Side-chain changes in a minibinder against a DUF892 family protein

The site on this DUF892 family protein from Paenimyroides viscosum poses a problem of mixed chemistry: a helical surface carries two leucines between an acidic patch and a basic one. An 81-residue minibinder must cover the nonpolar portion while accommodating both kinds of charge. All structures and binding outcomes described here are computed, not measured.

Target sequence: MEKNNSHSELEKFFLDALQDIYYAEGKIEESLAKIKQKATSEELQEAIEDHELVTKKQILRLEKVFKLLGEEAKKKKCDAIDGILKEVDEMVKSTKDGSMTRDVAIIIGSQKVEHYEIATYGGLVQIAITLGHEKVADLLETTLDEEEETDYLLTEIAEEHVNFEAAEE

Starting binder: SREEEIRQRALAIYTAIALLIEKADDPGEFAGEIEYLISQLAQVLRDSGNKELIQKFVDRALRGRGMDRLVRVLEAVLAAQ

The two are predicted to dock like this:
Amino acid sequence: MEKNNSHSELEKFFLDALQDIYYAEGKIEESLAKIKQKATSEELQEAIEDHELVTKKQILRLEKVFKLLGEEAKKKKCDAIDGILKEVDEMVKSTKDGSMTRDVAIIIGSQKVEHYEIATYGGLVQIAITLGHEKVADLLETTLDEEEETDYLLTEIAEEHVNFEAAEE
Amino acid sequence: SREEEIRQRALAIYTAIALLIEKADDPGEFAGEIEYLISQLAQVLRDSGNKELIQKFVDRALRGRGMDRLVRVLEAVLAAQ
């Protein structure tokens, strides 16, 4: 076994999990770019556009995390996100182009992605704190807060407009 | 549309500002480039004469991290409409 620093199994697990979410953020960014083109509601289009930018910032922020840890920024294939994104794409494709029902599918799919990230970053923040990586924990918590805000916004869009309009189709 | 082209140009400049702020290791890194881009975004939005569009970029900047300077500039552009 090759050690990356003085810490044990938890530090190695933490690094592996960071590499996994780093891969995931790249795939999510690609997905958001495609989904933006498929949304009909202006509010949803704007939310996706905002989150695409936020995701780009989060990728840069993860690269800062690796730098602070003295580690190479490597991606590690994340089967979970690949599966979630595949199902989101399939669900969206099953709806009519230009429909509000497609916007419902985009919101549900996007929130599945957000909750994957919320779970992941929530765990990573606590591990970073435990390992004494305080600045890293602050960076990861910033991302967690951003994903929670996106999830909240998507719920509002669904409840206030999109679901009602889809039901009238 | 012309309005959509203006919006996309503003968004591209906004995105460049946001990414430089995030990339910077300290507040002074990229400061000149960021200030230039802020002035360019302000000019695009001012020339648009579109209060709704300007307000949307104010709201977007308010949701962003480290965007206090941009918020102040865009609020001034909005107020001048």

Each design is built on and compared with the template, the best binder so far, initially the starting sequence. Residues belong to the binder unless labelled as the target's.

(1) p.Glu22Gln/p.Asp25Gly removes two acids. Glu22, in helix 1, packs against target Lys57, Leu60 and Arg61, forms a salt bridge with that arginine and makes a backbone hydrogen bond to target Lys64; Asp25, in the following loop, pairs with target Lys67. According to the structural model, binding decreases sharply. No reliable pose emerges, plausibly because the basic patch loses both counter-charges.

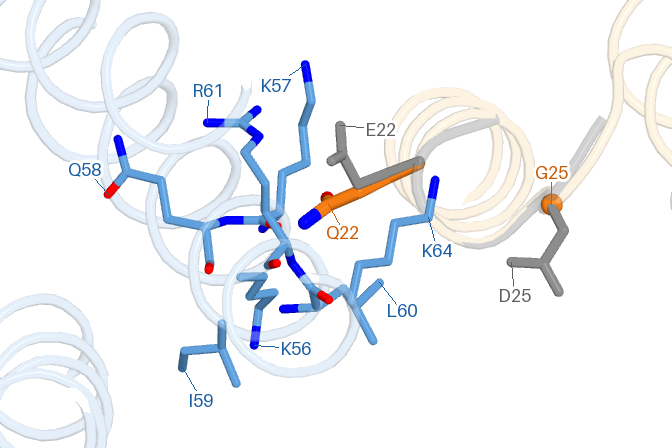
Position 22 and 25 changes p.Glu22Gln/p.Asp25Gly, overlaid on the template pose near target Lys57, Arg61 and Lys64, with old side chains gray, new ones orange and target residues blue. These views use one predicted model apiece and draw its polar contacts as dashes; the discussion ignores those that don't recur across predictions.

(2) p.Tyr14Trp/p.Ala24Val/p.Asp25Asn alters a helix 1 contact with target Leu53, a loop backbone bond to target Lys64 and the Asp25 salt bridge. The model indicates a weaker interface. The first two contacts persist and Lys23 gains target Leu60, but Asn25 only grazes target Lys64 and Lys67. The lost charge may contribute.

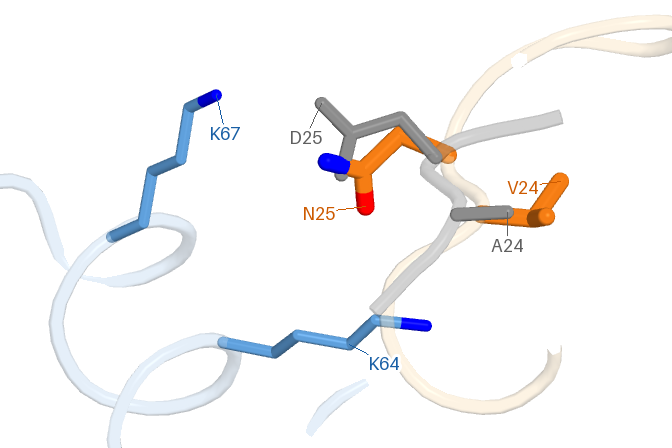
p.Ala24Val/p.Asp25Asn beside target Lys64 and Lys67.

(3) p.Thr15Val/p.Glu22Asp/p.Asp25Glu replaces a threonine lying against target Leu53 and exchanges the two acids facing the basic patch. The combination is predicted to be strongly unfavorable. Val15 and Glu25 keep their partners, but Asp22 retains only target Lys57, and Ala24 loses its backbone bond. Aspartate is probably too short to reach target Arg61.

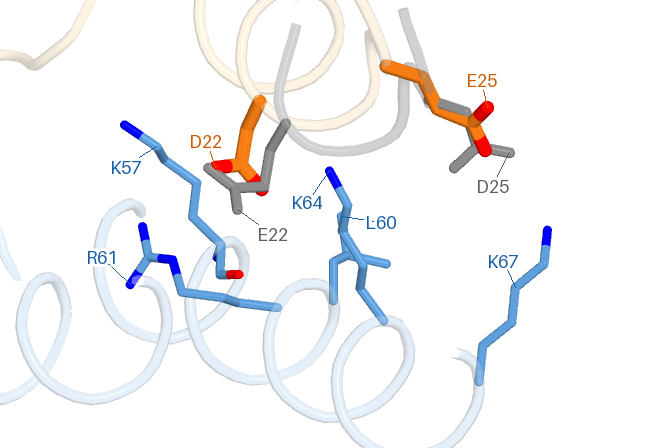
p.Glu22Asp/p.Asp25Glu with target Lys57, Arg61 and Lys67.

(4) p.Arg7Lys/p.Glu22Ser/p.Arg60His changes Glu22 and two salt-bridging arginines: Arg7 in helix 1 pairs with target Glu49, and Arg60 in helix 3 with target Glu49 and Asp50. With these included, the binder is expected to fall far below the template. Its placement is uncertain; serine and largely neutral histidine may weaken pairing at both charged patches.

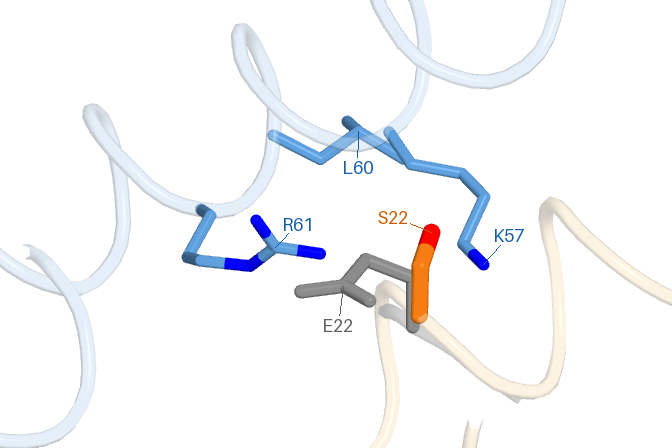
p.Glu22Ser overlaid on the template pose near target Lys57, Leu60 and Arg61.

(5) p.Thr15Asp/p.Ala18Leu/p.Asp25Glu alters two small helix 1 residues on target Leu53 and the partner of target Lys67. Predicted binding is severely impaired. Yet those contacts remain, Asp15 adds a salt bridge to target Lys56, and Leu18 reaches target Lys57. The contacts do not explain the loss, although charge or bulk beside a leucine could be costly.

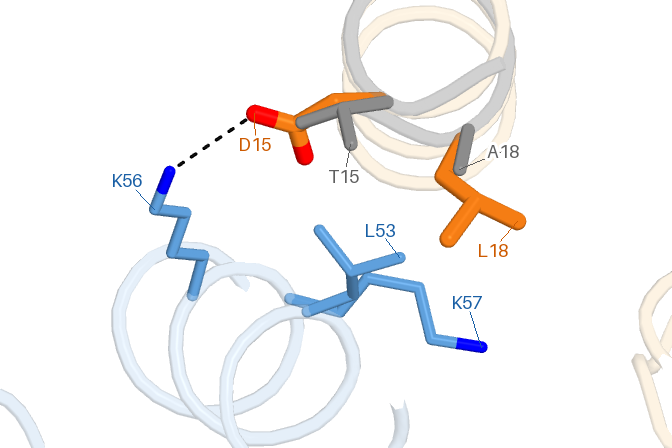
p.Thr15Asp/p.Ala18Leu around target Leu53, Lys56 and Lys57.

(6) p.Ala18Val/p.Glu22Asp/p.Arg65Leu replaces Ala18 on target Leu53, Glu22 at the basic patch and loop residue Arg65 on target Thr142. Binding drops steeply, per the model. Val18 adds target Lys57, but Asp22 misses target Arg61 and Leu65 has no stable partner. Leu19 loses target Lys57 and Leu60, and Ala24 its backbone bond, suggesting a loosened helix end.

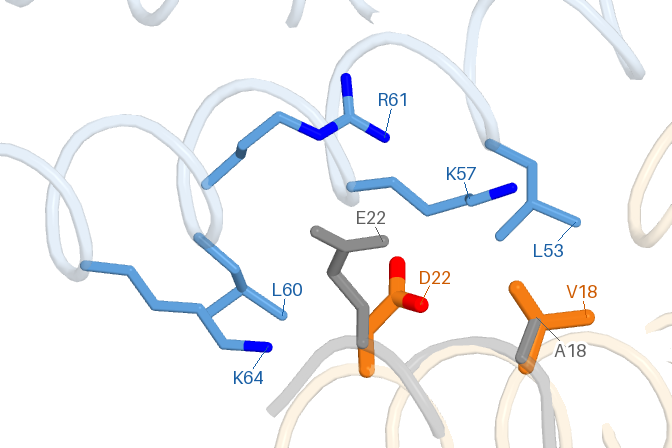
p.Ala18Val/p.Glu22Asp with target Leu53, Lys57 and Arg61.

(7) p.Leu19Tyr/p.Lys56Tyr replaces Leu19, which in helix 1 rests against target Lys56, Lys57 and Leu60, and the binder's own Lys56, which in helix 3 pairs with target Glu42 and Glu46. The structural model predicts a large decrease in binding. No dependable pose results; crowding at 19 and lost charge at 56 are both possible causes.

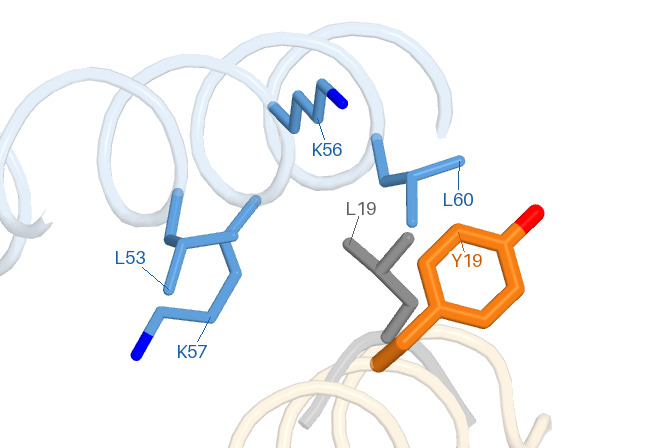
p.Leu19Tyr among target Leu53, Lys56, Lys57 and Leu60.

(8) p.Lys23Arg/p.Ala24Lys changes the last part of helix 1, where Lys23 only brushes target Leu60 and Lys64, and the loop alanine bonded to target Lys64. The modelled interface is about as strong as before, and the template stays. Arg23 packs against target Leu60, while Lys24 preserves the hydrogen bond, presumably because it is a backbone interaction.

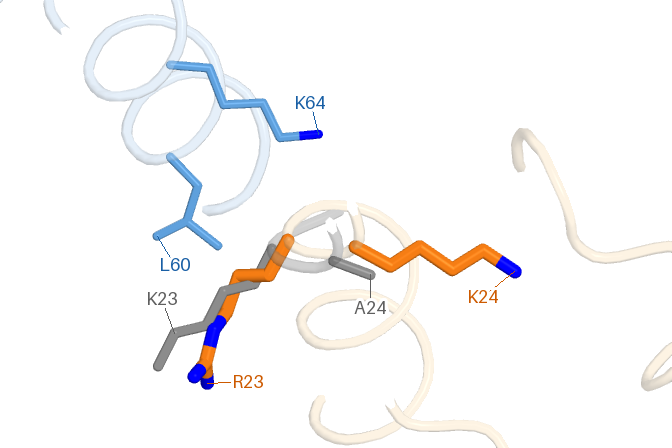
p.Lys23Arg/p.Ala24Lys beside target Leu60 and Lys64.

(9) p.Leu11Lys/p.Leu19Arg/p.Asp25Gln replaces Leu11, lying against target Glu49 in helix 1, Leu19 at target Leu60, and the acid paired with target Lys67. These changes are computed to be highly unfavorable. The binder has no convincing placement. Arg19 would set positive charge beside two target lysines, a likely penalty.

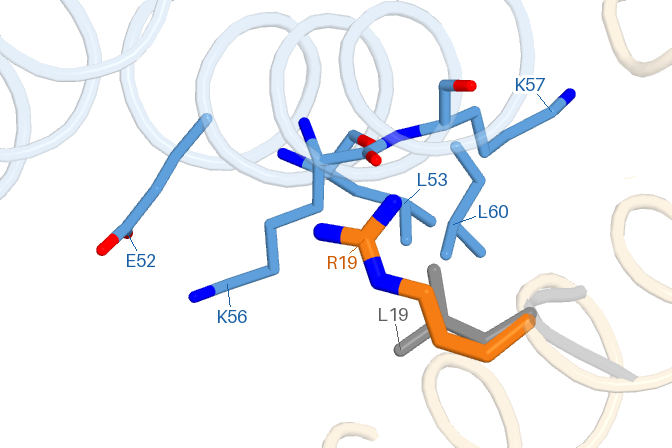
p.Leu19Arg overlaid on the template pose near target Lys56, Lys57 and Leu60.

(10) p.Ala18Gly/p.Leu19His/p.Asp25His alters neighboring residues covering target Leu53 and Leu60, plus the Asp25 salt bridge. Carrying these, the binder should greatly underperform the template, by prediction. The pose is unresolved. Glycine may destabilize the helix, while the histidines give up aliphatic packing and negative charge.

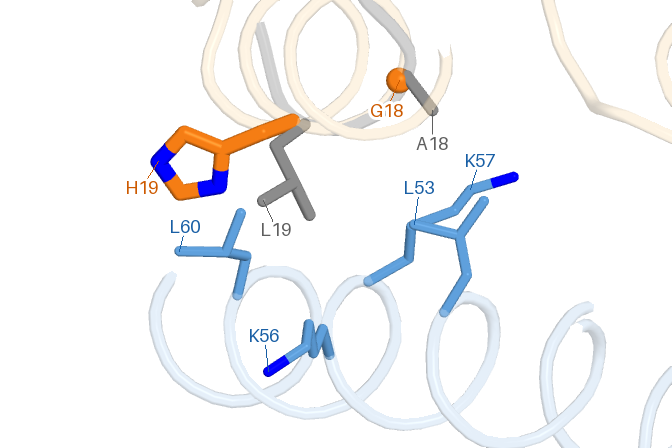
p.Ala18Gly/p.Leu19His overlaid on the template pose near target Leu53 and Leu60.

(11) p.Arg7Ile/p.Leu19Phe replaces the arginine paired with target Glu49 and the leucine against target Lys56, Lys57 and Leu60. Modelled binding is greatly impaired, with no trustworthy pose. Isoleucine cannot form the salt bridge, and hydrophobicity alone may not suffice at 19, where shape could also matter.

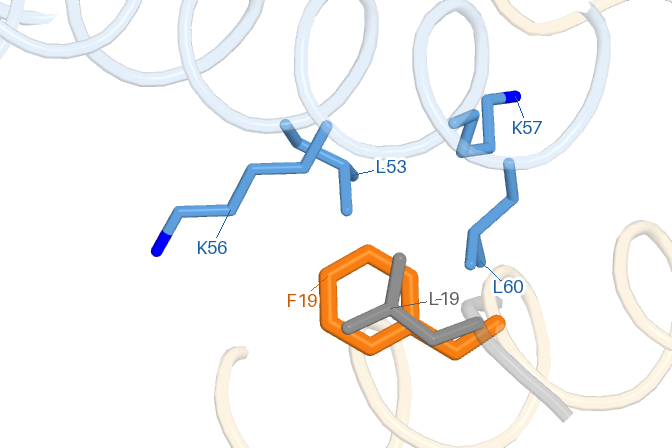
p.Leu19Phe among target Leu53, Lys56, Lys57 and Leu60.

(12) p.Leu11Asn/p.Glu22Tyr changes residues contacting target Glu49 and Arg61, respectively. Binding falls markedly in the model, and the pose shifts. Asn11 hydrogen-bonds to target Glu49, Tyr22 lies against target Lys56 and Lys57, and Arg7 switches to target Glu42. Tyr14 and Ala18 leave target Leu53, suggesting that the original pairings hold the helix in register.

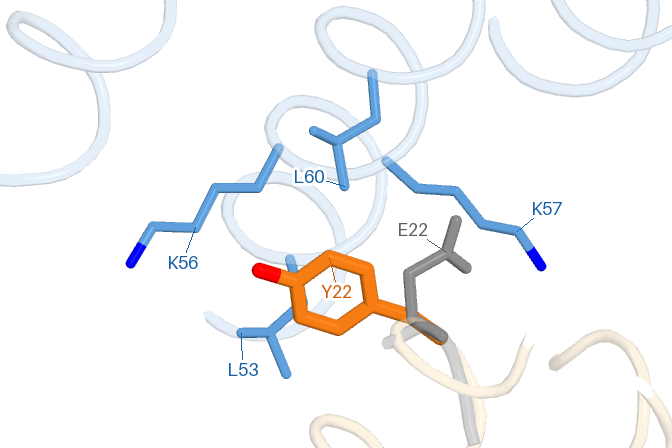
p.Glu22Tyr near target Lys56, Lys57 and Leu60, with the old binder overlaid on the new pose.

(13) p.Glu22Arg/p.Ala24Gly changes the partner of target Arg61 and the loop residue bonded to target Lys64. According to the model, binding decreases greatly. No credible pose is found, consistent with repulsion between Arg22 and the basic patch, though loop flexibility may contribute.

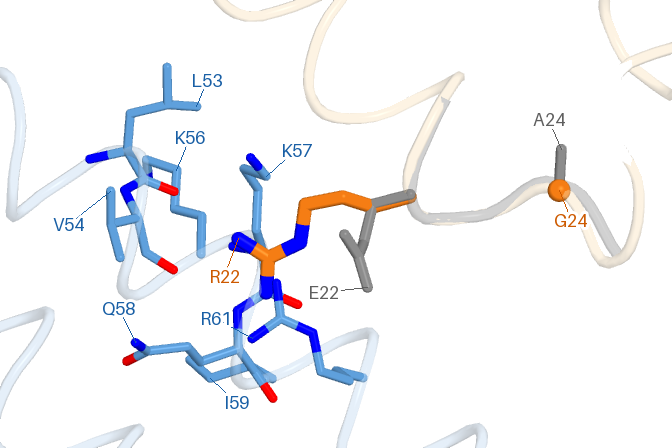
p.Glu22Arg/p.Ala24Gly overlaid on the template pose near target Lys57 and Arg61.

(14) p.Ile6Thr/p.Ala12Asp makes two helix 1 positions more polar; neither has a stable target contact. The model indicates a stronger interface, and this design becomes the template. The new residues also lack steady partners, so contacts leave the gain unexplained; an indirect effect on the helix is possible.

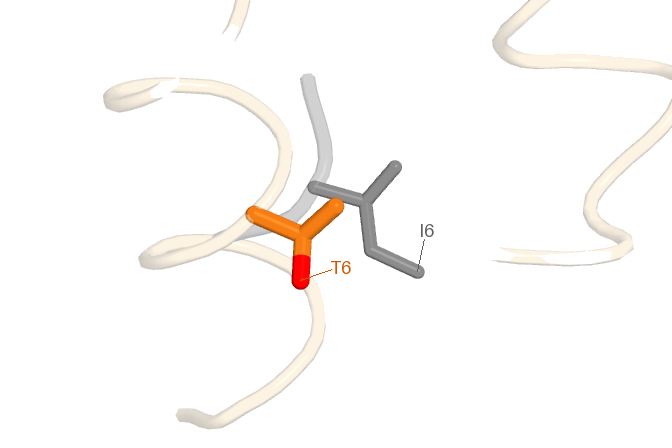
p.Ile6Thr, with no target residue near enough to be drawn.

(15) p.Tyr14Trp/p.Arg63Lys replaces the ring on target Leu53 and a helix 3 arginine paired with target Asp50. The pair is predicted to be unfavorable. Trp14 still covers the leucine, but Lys63 has no lasting contact, perhaps lacking arginine's reach. Tryptophan, also present in design 2, could share responsibility.

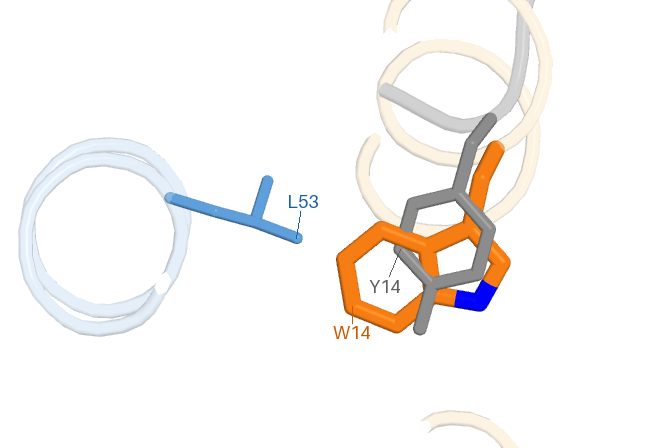
p.Tyr14Trp against target Leu53.

(16) p.Leu11Phe/p.Ala18Trp/p.Glu22Asp alters contacts with target Glu49, Leu53 and Arg61, respectively. With all three included, the binder is expected to trail the template badly. No pose is well supported. Two large rings may hold the helix away while the shorter acid falls short of its partner.

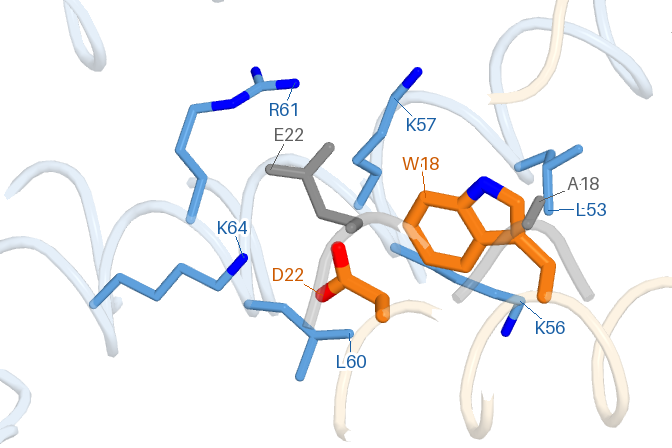
p.Ala18Trp/p.Glu22Asp with target Leu53, Lys57 and Arg61.

(17) p.Leu11Met/p.Thr15Ala/p.Val71Thr changes residues on target Glu49 and Leu53, and a helix 4 valine without a stable target contact. Predicted binding is improved, and this design becomes the template. Met11 and Ala15 keep the same partners, Thr71 gains none, and Arg60 loses its salt bridge to target Glu49. Flexible methionine and compact, helix-favoring alanine may fit better, but no change is isolated.

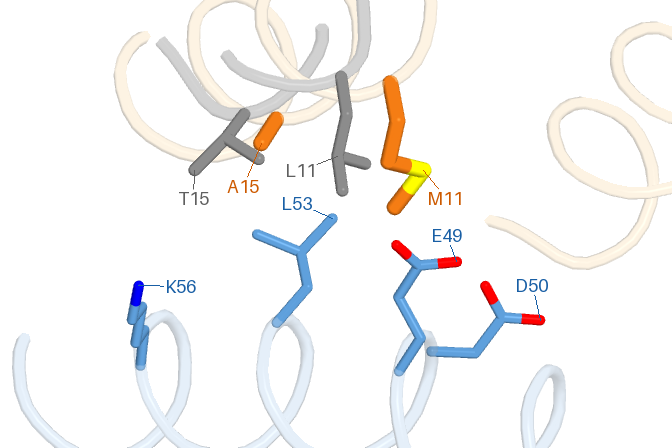
p.Leu11Met/p.Thr15Ala beside target Glu49 and Leu53.

(18) p.Arg7Gln/p.Glu22Arg/p.Lys56Arg replaces the salt-bridge partners of target Glu49, Arg61 and Glu42, respectively. Binding drops sharply, per the model, and the pose is indeterminate. Charge reversal at 22 is again a plausible cause, compounded by neutralizing position 7.

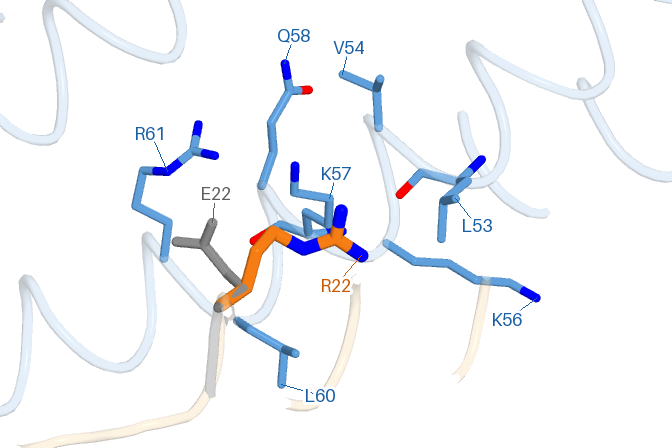
p.Glu22Arg overlaid on the template pose near target Lys57, Leu60 and Arg61.

The best binder is design 17, carrying p.Ile6Thr/p.Leu11Met/p.Ala12Asp/p.Thr15Ala/p.Val71Thr. It has a confidently modelled interface and is predicted to bind better than the starting sequence.

Final binder: SREEETRQRAMDIYAAIALLIEKADDPGEFAGEIEYLISQLAQVLRDSGNKELIQKFVDRALRGRGMDRLTRVLEAVLAAQ

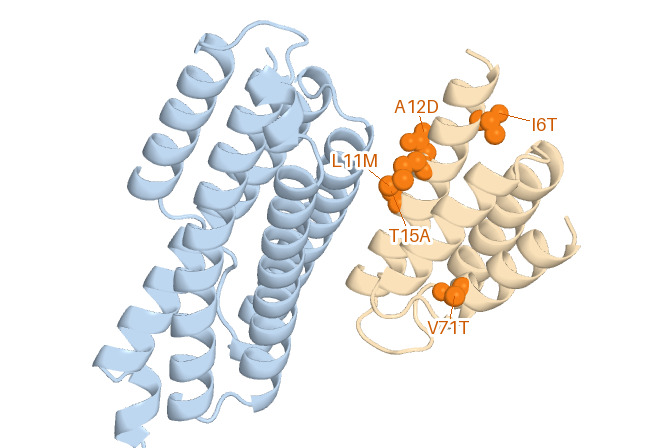
The final complex, with the target pale blue, the binder pale orange and side chains differing from the start as orange spheres.

The predictions favor a closely fitting nonpolar face on helix 1: Met11 against target Glu49, Tyr14 with small Ala15 and Ala18 over target Leu53, and aliphatic Leu19 extending to target Leu60. They favor acids at the basic patch, with Glu22 long enough to reach target Arg61 and Asp25 paired with target Lys67. The acidic side is met by bases: Arg7 at target Glu49, Lys56 at target Glu42, Arg60 and Arg63 at target Asp50, and Arg65 at target Glu146 and Glu149. Positions 23 and 24 appear tolerant of basic side chains.

The predictions disfavor shortening, neutralizing or reversing Glu22, placing rings or charge at 19, enlarging Ala18, and removing the flanking salt bridges. Because every design combines changes, these preferences are inferences from recurring patterns.